# Designing a minibinder for tubulin-specific chaperone A

The target is tubulin-specific chaperone A from Mesangiospermae.

Target sequence: MATLRNLKIKTSSCRRIVKELHSYEKEVEREASKTADMKAKGADPYDLKQQVELESNQKEGPEIEDAQSTITEVEQLFQTGEA

Starting binder: SSGDEAVDRFADALERLFELARRFGRRERRLARELARLLAEILITISGDPDADEIDDDLSDDEFADAVERLKRAARRFRRSPAARRRMKSILSQ

Computed backbone of the complex, before any changes:
């Protein structure tokens, strides 16, 4: 039998996972920047800067923020049902 | 009605979250699969649809993507089911 409490618990777990994905994405961006700095000593700085910017723009940052908003909507739907 | 709007928004939310899991399936495989499994459990709880119970830990990346697409289809079926819509409205009234 479906219960609202179980749905809230599972939704909260989804929020934690999305936060972990967001933290992972930020860590990847930091490591890419470190790698770019090391390569810049022997590579064209303009190409490395553009590559880092393109990599950041192509990452899932906006989709992760959208997912966090989406989870908030789901939590609100379940909390409204409890009034 | 506001109950029908809530079902529509919930189904859209599930599809968006399943798509996120699909996109992270190769980059953060563990987290993506945990997310998809939780979303499937939520869908099963609300819809009673046993076909939404298909995320195994041992799936290949391609099999995982296929499973997520099946779950997105299940969310769309849920959205269009009068019985499932009544079920969700009932749950939200508890």
């Amino acid at each position: 039998m479906a219960t609202l409490r179980n749905l809230k618990i599972k939704t909260s777990s989804c929020r934690r996972i999305v936060k972990e994905l967001h933290s992972y994405e930020k860590e990847v961006e930091r490591e890419a920047s470190k790698t770019a700095d090391m390569k810049a000593k022997g590579a064209d700085p303009y190409d490395l800067k553009q590559q880092v910017e393109l990599e950041s723009n192509q990452k899932e940052g906006p989709e992760i923020e959208d997912a966090q908003s989406t989870i908030t909507e789901v939590e609100q739907l379940f909390q409204t049902g409890e009034a | 009605s506001s109950g029908d709007e809530a079902v529509d928004r919930f189904a859209d939310a599930l599809e968006r979250l399943f798509e996120l899991a699909r996109r992270f399936g190769r980059r953060e495989r563990r987290l993506a699969r945990e997310l998809a499994r939780l979303l499937a459990e939520i869908l099963i709880t609300i819809s009673g649809d046993p076909d939404a119970d298909e995320i195994d830990d041992d799936l290949s990346d391609d099999e995982f993507a296929d499973a997520v697409e099946r779950l997105k289809r299940a969310a769309r079926r849920f959205r269009r089911s009068p019985a499932a819509r009544r079920r969700m409205k009932s749950i939200l009234s508890q």

Every structure and binding effect described here comes from computation, not from measurement.

## 1. Positions 31, 38 and 92

The first variant changes the binder from L to I at position 31, L to M at 38 and L to P at 92. Together these are predicted to destabilize the complex, so the starting design stays.

In helix 2, I31 loses the target's I17 and E20 while gaining Y24, and M38 loses target K10. In helix 4, P92 trades packing on target F78 for a backbone hydrogen bond with G81. Lost packing may be the cost, but no one substitution can be blamed.

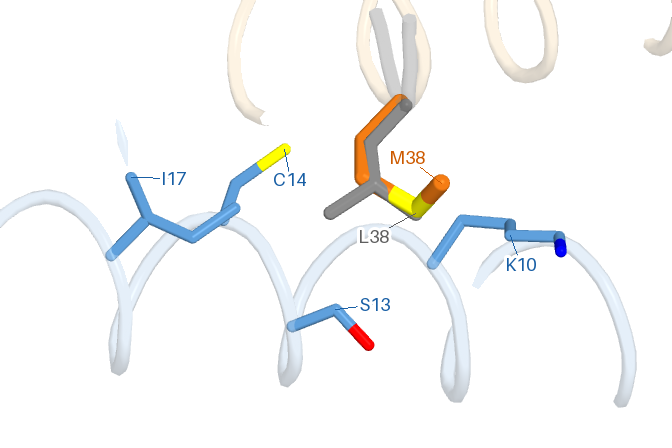
L to M at position 38 near target K10, S13, C14 and I17, with the old side chain gray, the new one orange and target residues blue. Only one of the repeated predictions is pictured each time, with dashes for its possible hydrogen bonds; a bond that most other predictions lack is treated as absent in the text.

## 2. Positions 17, 31 and 39

L to Y at position 17, L to I at 31 and L to F at 39 are computed to be strongly unfavorable and are dropped. The binder can no longer be placed reliably. The original L17, in helix 1, lies against target A67, T70 and I71, while L39 meets target C14. Aromatic rings may crowd these sites.

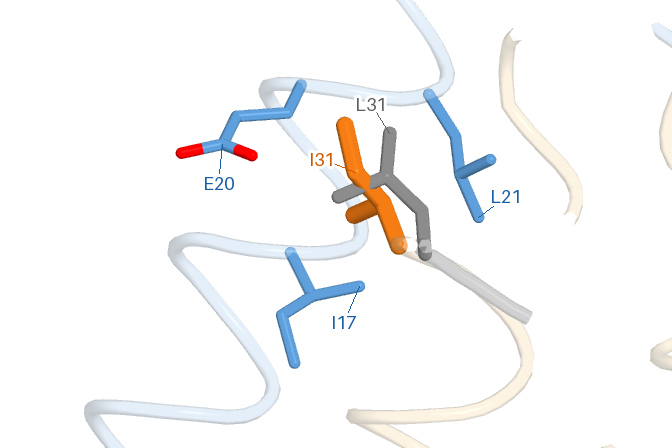
L to I at position 31, overlaid on the earlier design's pose, with target I17, E20 and L21.

## 3. Positions 16, 35 and 42

Next come R to E at position 16, L to W at 35 and I to Y at 42. They are predicted to destabilize the complex severely and are discarded.

With no trustworthy binding geometry, only the old contacts offer clues. Charge reversal would remove R16's salt bridge to target D66, and bulky rings replace side chains that fit against target C14 and I17 (position 35) and L7 and K10 (position 42).

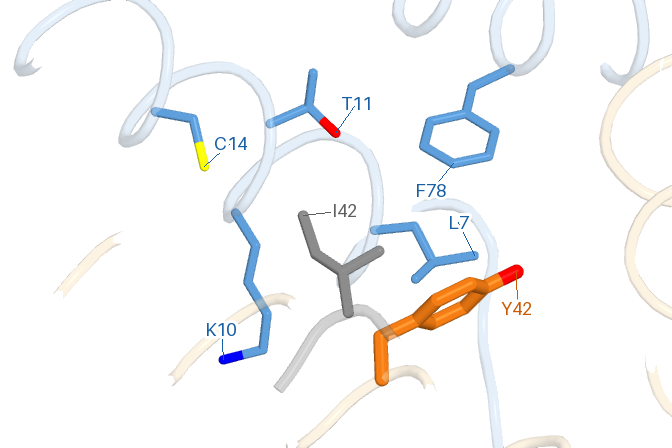
I to Y at position 42, overlaid on the earlier design's pose, with target L7, K10, T11, C14 and F78.

## 4. Positions 20, 27 and 34

Combining L to I at position 20, R to F at 27 and E to Q at 34 is computed to be neutral, so none is kept. F27 gives up salt bridges to target E25 and E60 but rests against Y24, N57 and G61. I20 shifts from target E63 to A67, and Q34 only grazes target I17. Gains and losses may cancel.

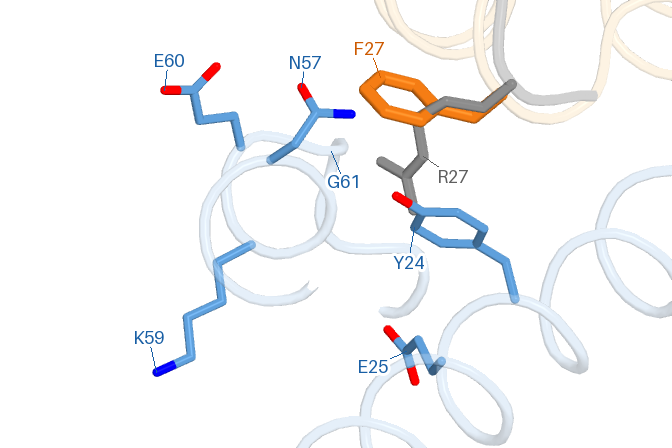
R to F at position 27, with target Y24, E25, N57, K59, E60 and G61.

## 5. Positions 23, 24 and 38

This variant carries R to L at position 23, F to A at 24 and L to Y at 38. Predicted stability hardly moves, and the starting design remains.

L23 loses the salt bridges to target E60 and E63, and A24 keeps just a trace of the ring's packing, at target L21. Y38 adds target I17 to its neighbors and perhaps compensates.

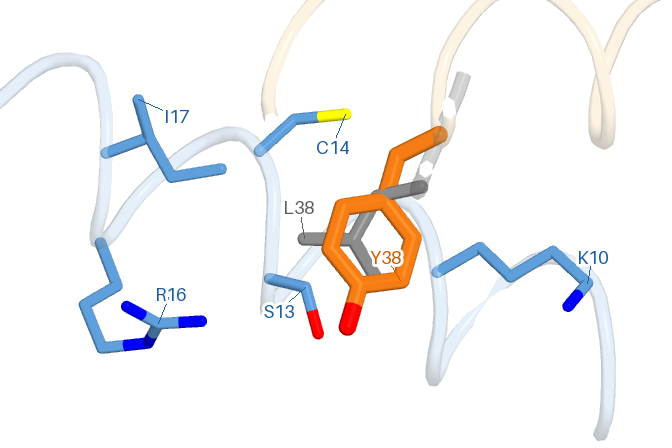
L to Y at position 38, with target K10, S13, C14, R16 and I17.

## 6. Position 34

E to M at position 34 is computed to make no real difference and is not adopted. Both side chains lie against target I17, suggesting that this contact needs a stretch of carbon chain more than a charge.

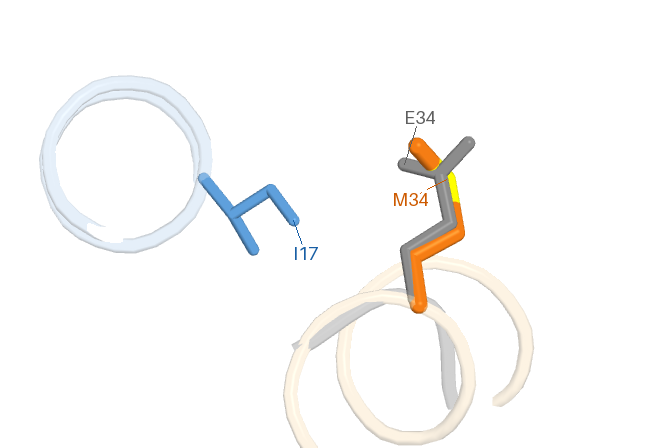
E to M at position 34, with target I17.

## 7. Position 20

L to V at position 20 is predicted to leave stability about the same, so leucine stays. The shorter valine still meets target E63 and adds A67, so this site seems flexible about aliphatic shape.

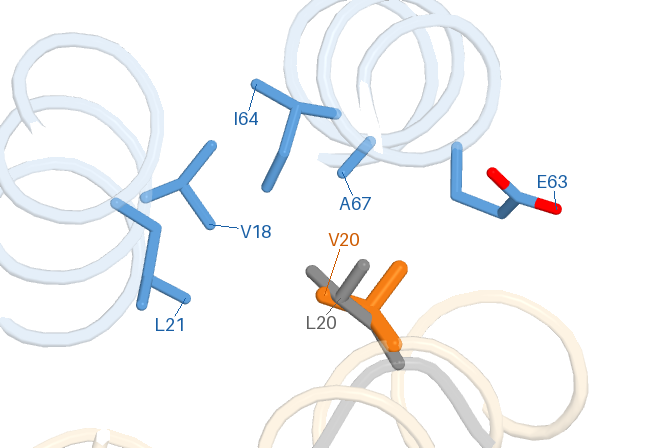
L to V at position 20, with target V18, L21, E63, I64 and A67.

## 8. Position 10

F to L at position 10, in helix 1, is predicted to stabilize the complex, and this becomes the best design so far.

Where phenylalanine contacts only target F78, leucine nestles among V74, L77 and F78. A flexible, branched side chain probably fits this hydrophobic patch better than a flat ring. Binder R9 also gains packing on target E73, although R23 loses its salt bridge to target E60 and binder I46 leaves F78.

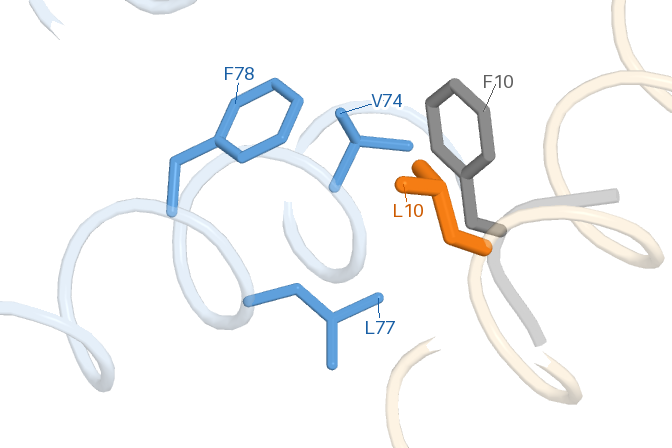
F to L at position 10, with target V74, L77 and F78.

## 9. Positions 24, 27 and 28

On top of L10 come F to V at position 24, R to K at 27 and E to Y at 28. The set is computed to be favorable, and all three enter the best design so far.

V24 keeps target L21 and exchanges E63, I64 and A67 for E60. K27 trades contacts with target N57 to K59 for a salt bridge to E25 and a hydrogen bond to the Q58 backbone. In the following loop, Y28 retains packing on target L21 and Y24 and adds hydrogen bonds to E25's side chain and backbone.

Binder R23 regains its bridge to target E60, while R16 loses its bridge to D66. Replacing an acid near the acidic E25 plausibly helps, but the credit belongs to the group.

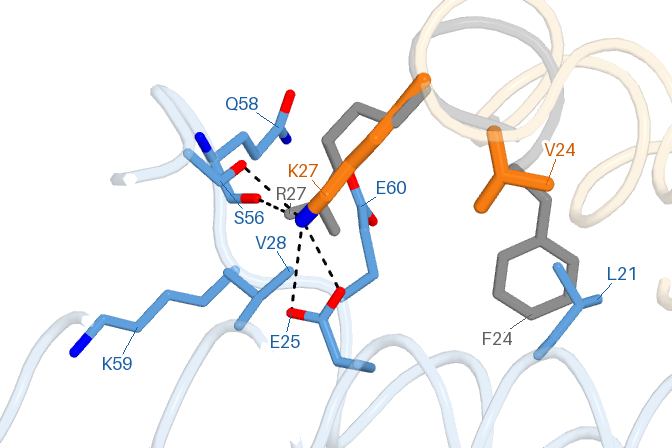
R to K at position 27 and F to V at 24, with target L21, E25, V28, S56, Q58, K59 and E60.

## 10. Position 92

L to W at position 92 is computed to be neutral and is left out. Tryptophan swaps contact with target G81 for T80 and a hydrogen bond to the L77 backbone. Binder I46 gains target F78 as M88 loses it, apparently an even exchange.

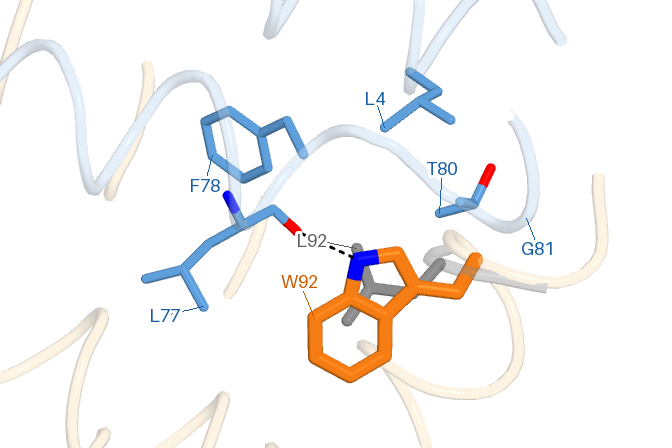
L to W at position 92, with target L4, L77, F78, T80 and G81.

## 11. Position 91

With I to L at position 91, predicted stability is essentially unchanged, and isoleucine is retained. Leucine keeps target T3 but loses L4, suggesting that the L4 contact contributes little.

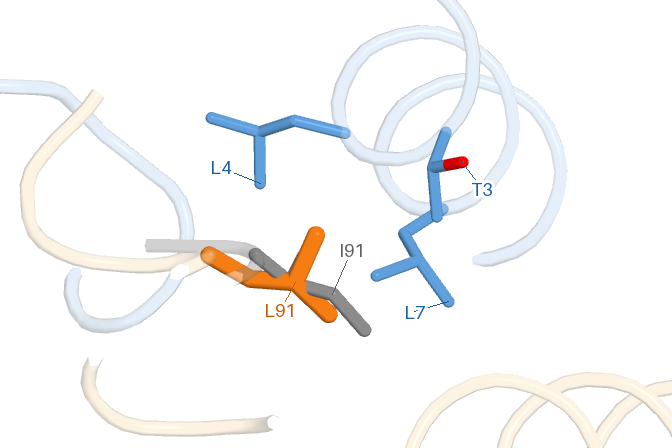
I to L at position 91, with target T3, L4 and L7.

## 12. Position 17

L to F at position 17 is predicted to destabilize the complex, so leucine stays. Both residues meet target A67, T70 and I71, so the contacts do not explain the loss. A ring may fit poorly here, as the tyrosine in variant 2 also hints.

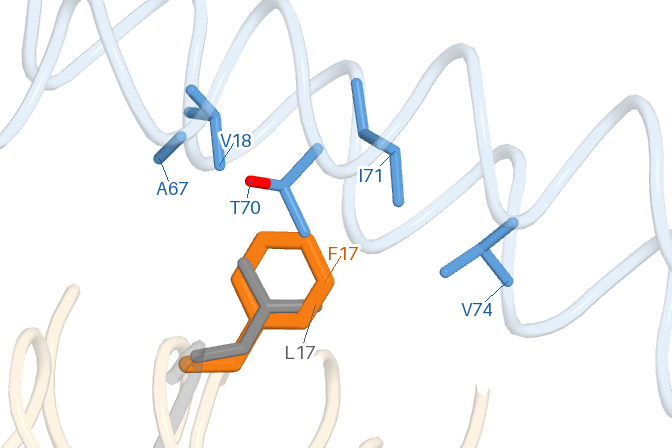
L to F at position 17, with target V18, A67, T70, I71 and V74.

## 13. Position 35

Changing L to M at position 35 has little computed effect and is not carried forward. Leucine sits against target C14 and V18, whereas methionine turns to I17. One hydrophobic contact seems to stand in for another.

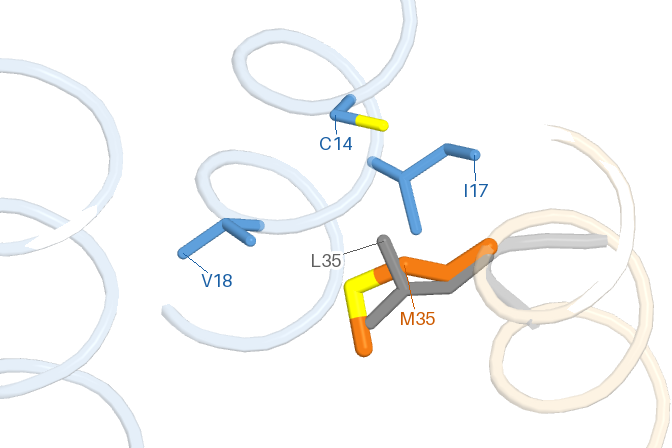
L to M at position 35, with target C14, I17 and V18.

## 14. Positions 10, 28 and 80

L to V at position 10, Y to F at 28 and R to P at 80 are together computed to be unfavorable and are set aside.

V10 no longer reaches target V74. F28 keeps its packing but loses the hydrogen bonds to target E25. Position 80 has no lasting target contact either way, though proline could disturb helix 3. Any of these might contribute.

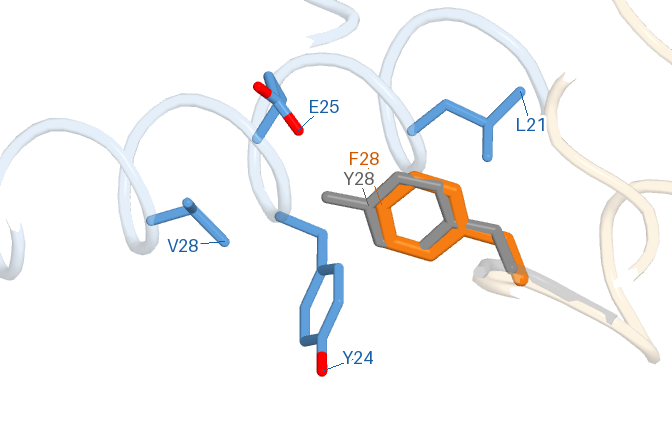
Y to F at position 28, with target L21, Y24, E25 and V28.

## 15. Position 42

I to V at position 42 is predicted neither to stabilize nor to destabilize the complex, and isoleucine remains. Valine preserves the packing on target L7 and K10, so the extra carbon appears dispensable.

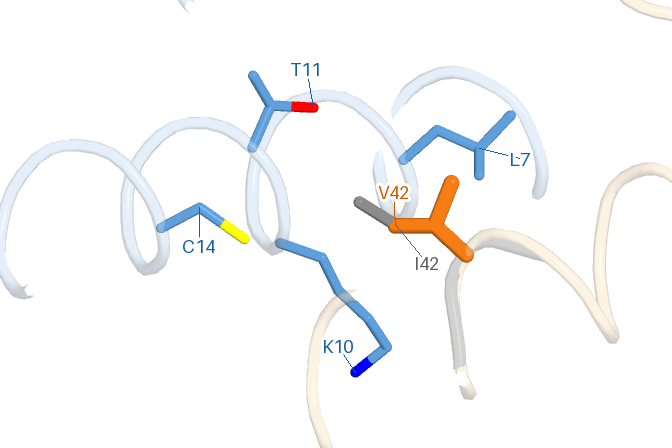
I to V at position 42, with target L7, K10, T11 and C14.

## 16. Position 16

R to L at position 16 comes out neutral in the computation and is not kept. By now the arginine only brushes target T70 and E73, so there is little to lose. Leucine settles against T70 without evident benefit.

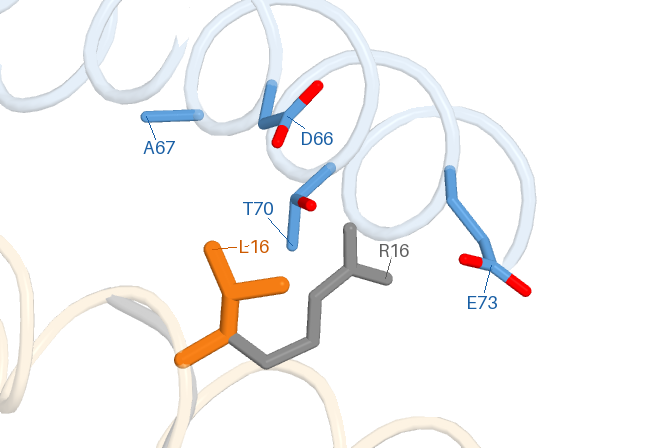
R to L at position 16, with target D66, A67, T70 and E73.

## 17. Positions 9, 10 and 92

The substitutions R to K at position 9, L to Y at 10 and L to S at 92 are predicted to destabilize the complex greatly. None is retained.

K9 loses the salt bridge to target E73, and S92 lets go of target G81. Y10 keeps leucine's partners and adds a hydrogen bond to target T11, but may be too bulky, given leucine's predicted advantage over phenylalanine. The individual effects cannot be separated.

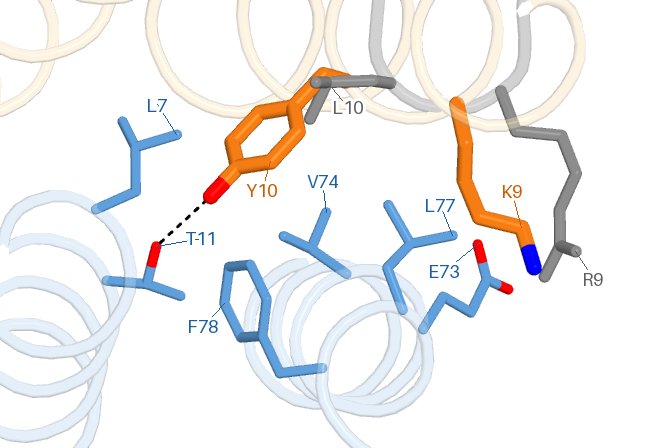
L to Y at position 10 and R to K at 9, with target L7, T11, E73, V74, L77 and F78.

## 18. Position 42

I to T at position 42 is computed to be roughly neutral, leaving the best design so far in place. Threonine only skims target L7 and K10, while binder L39 loses target C14 and M88 loses F78. These contacts do not explain the tolerance.

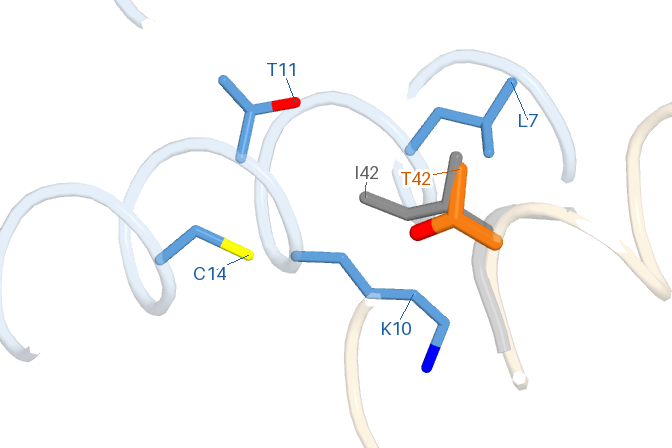
I to T at position 42, with target L7, K10, T11 and C14.

## 19. Positions 20, 38 and 42

L to I at position 20, L to Q at 38 and I to K at 42 are computed to be highly unfavorable and are dropped.

The binder shifts on the target. I20 exchanges target E63 and I64 for D66, Q38 loses target C14, and K42 leaves target L7 while hydrogen bonding to T11. Binder R23 also loses target E60, and V24 loses L21. Long polar side chains may suit this largely hydrophobic surface poorly, especially a lysine beside the target's K10.

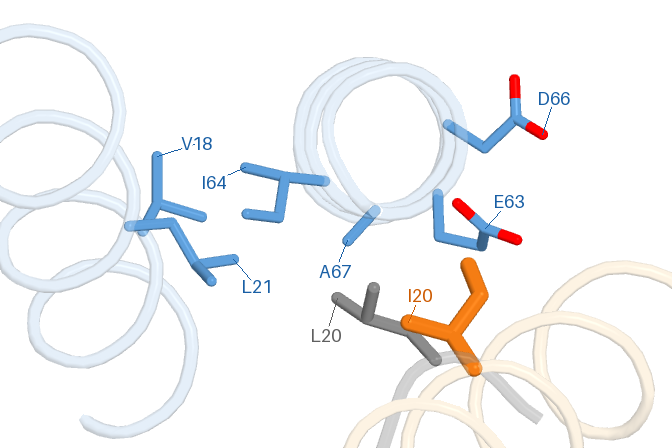
L to I at position 20, with target V18, L21, E63, I64, D66 and A67.

## What this target wants

The best design overall is variant 9, carrying F to L at position 10, F to V at 24, R to K at 27 and E to Y at 28. Its interface is modelled with confidence, and its complex is predicted to be far more stable than the starting one.

Final binder: SSGDEAVDRLADALERLFELARRVGRKYRRLARELARLLAEILITISGDPDADEIDDDLSDDEFADAVERLKRAARRFRRSPAARRRMKSILSQ

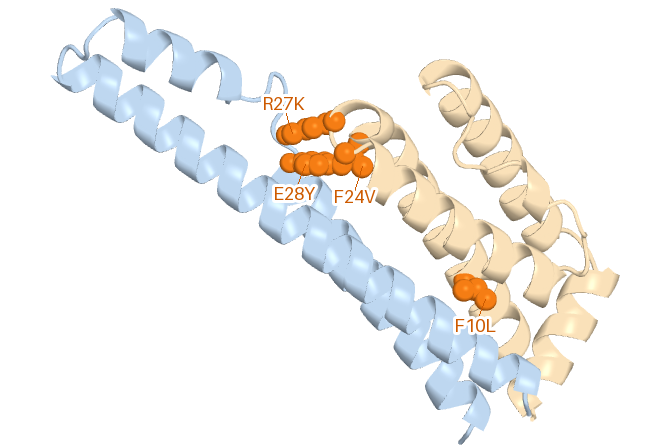
The final complex, with the target pale blue, the binder pale orange and side chains that differ from the start as orange spheres.

The predictions favor aliphatic side chains along binder helices 1 and 2. The clearest preferences are leucine at position 10, against target V74, L77 and F78, and leucine at 17, against target A67, T70 and I71. Binder L31, L35, L38, L39 and I42 cover the target helix running from L7 to Y24.

Around this core, the favored design pairs opposite charges: binder R9 with target E73, R23 with E60 and E63, K27 with E25, and E41 with K10. V24 and Y28 meet target L21, and Y28 also hydrogen bonds to E25, though these two and K27 are supported only as a set.

Positions 16, 20, 34, 35, 42, 91 and 92 each tolerate at least one substitution without predicted gain. The predictions argue against phenylalanine at 10 or 17 and, less directly because the evidence comes from combinations, against large rings at 35, 39 and 42 or long polar side chains at 38 and 42.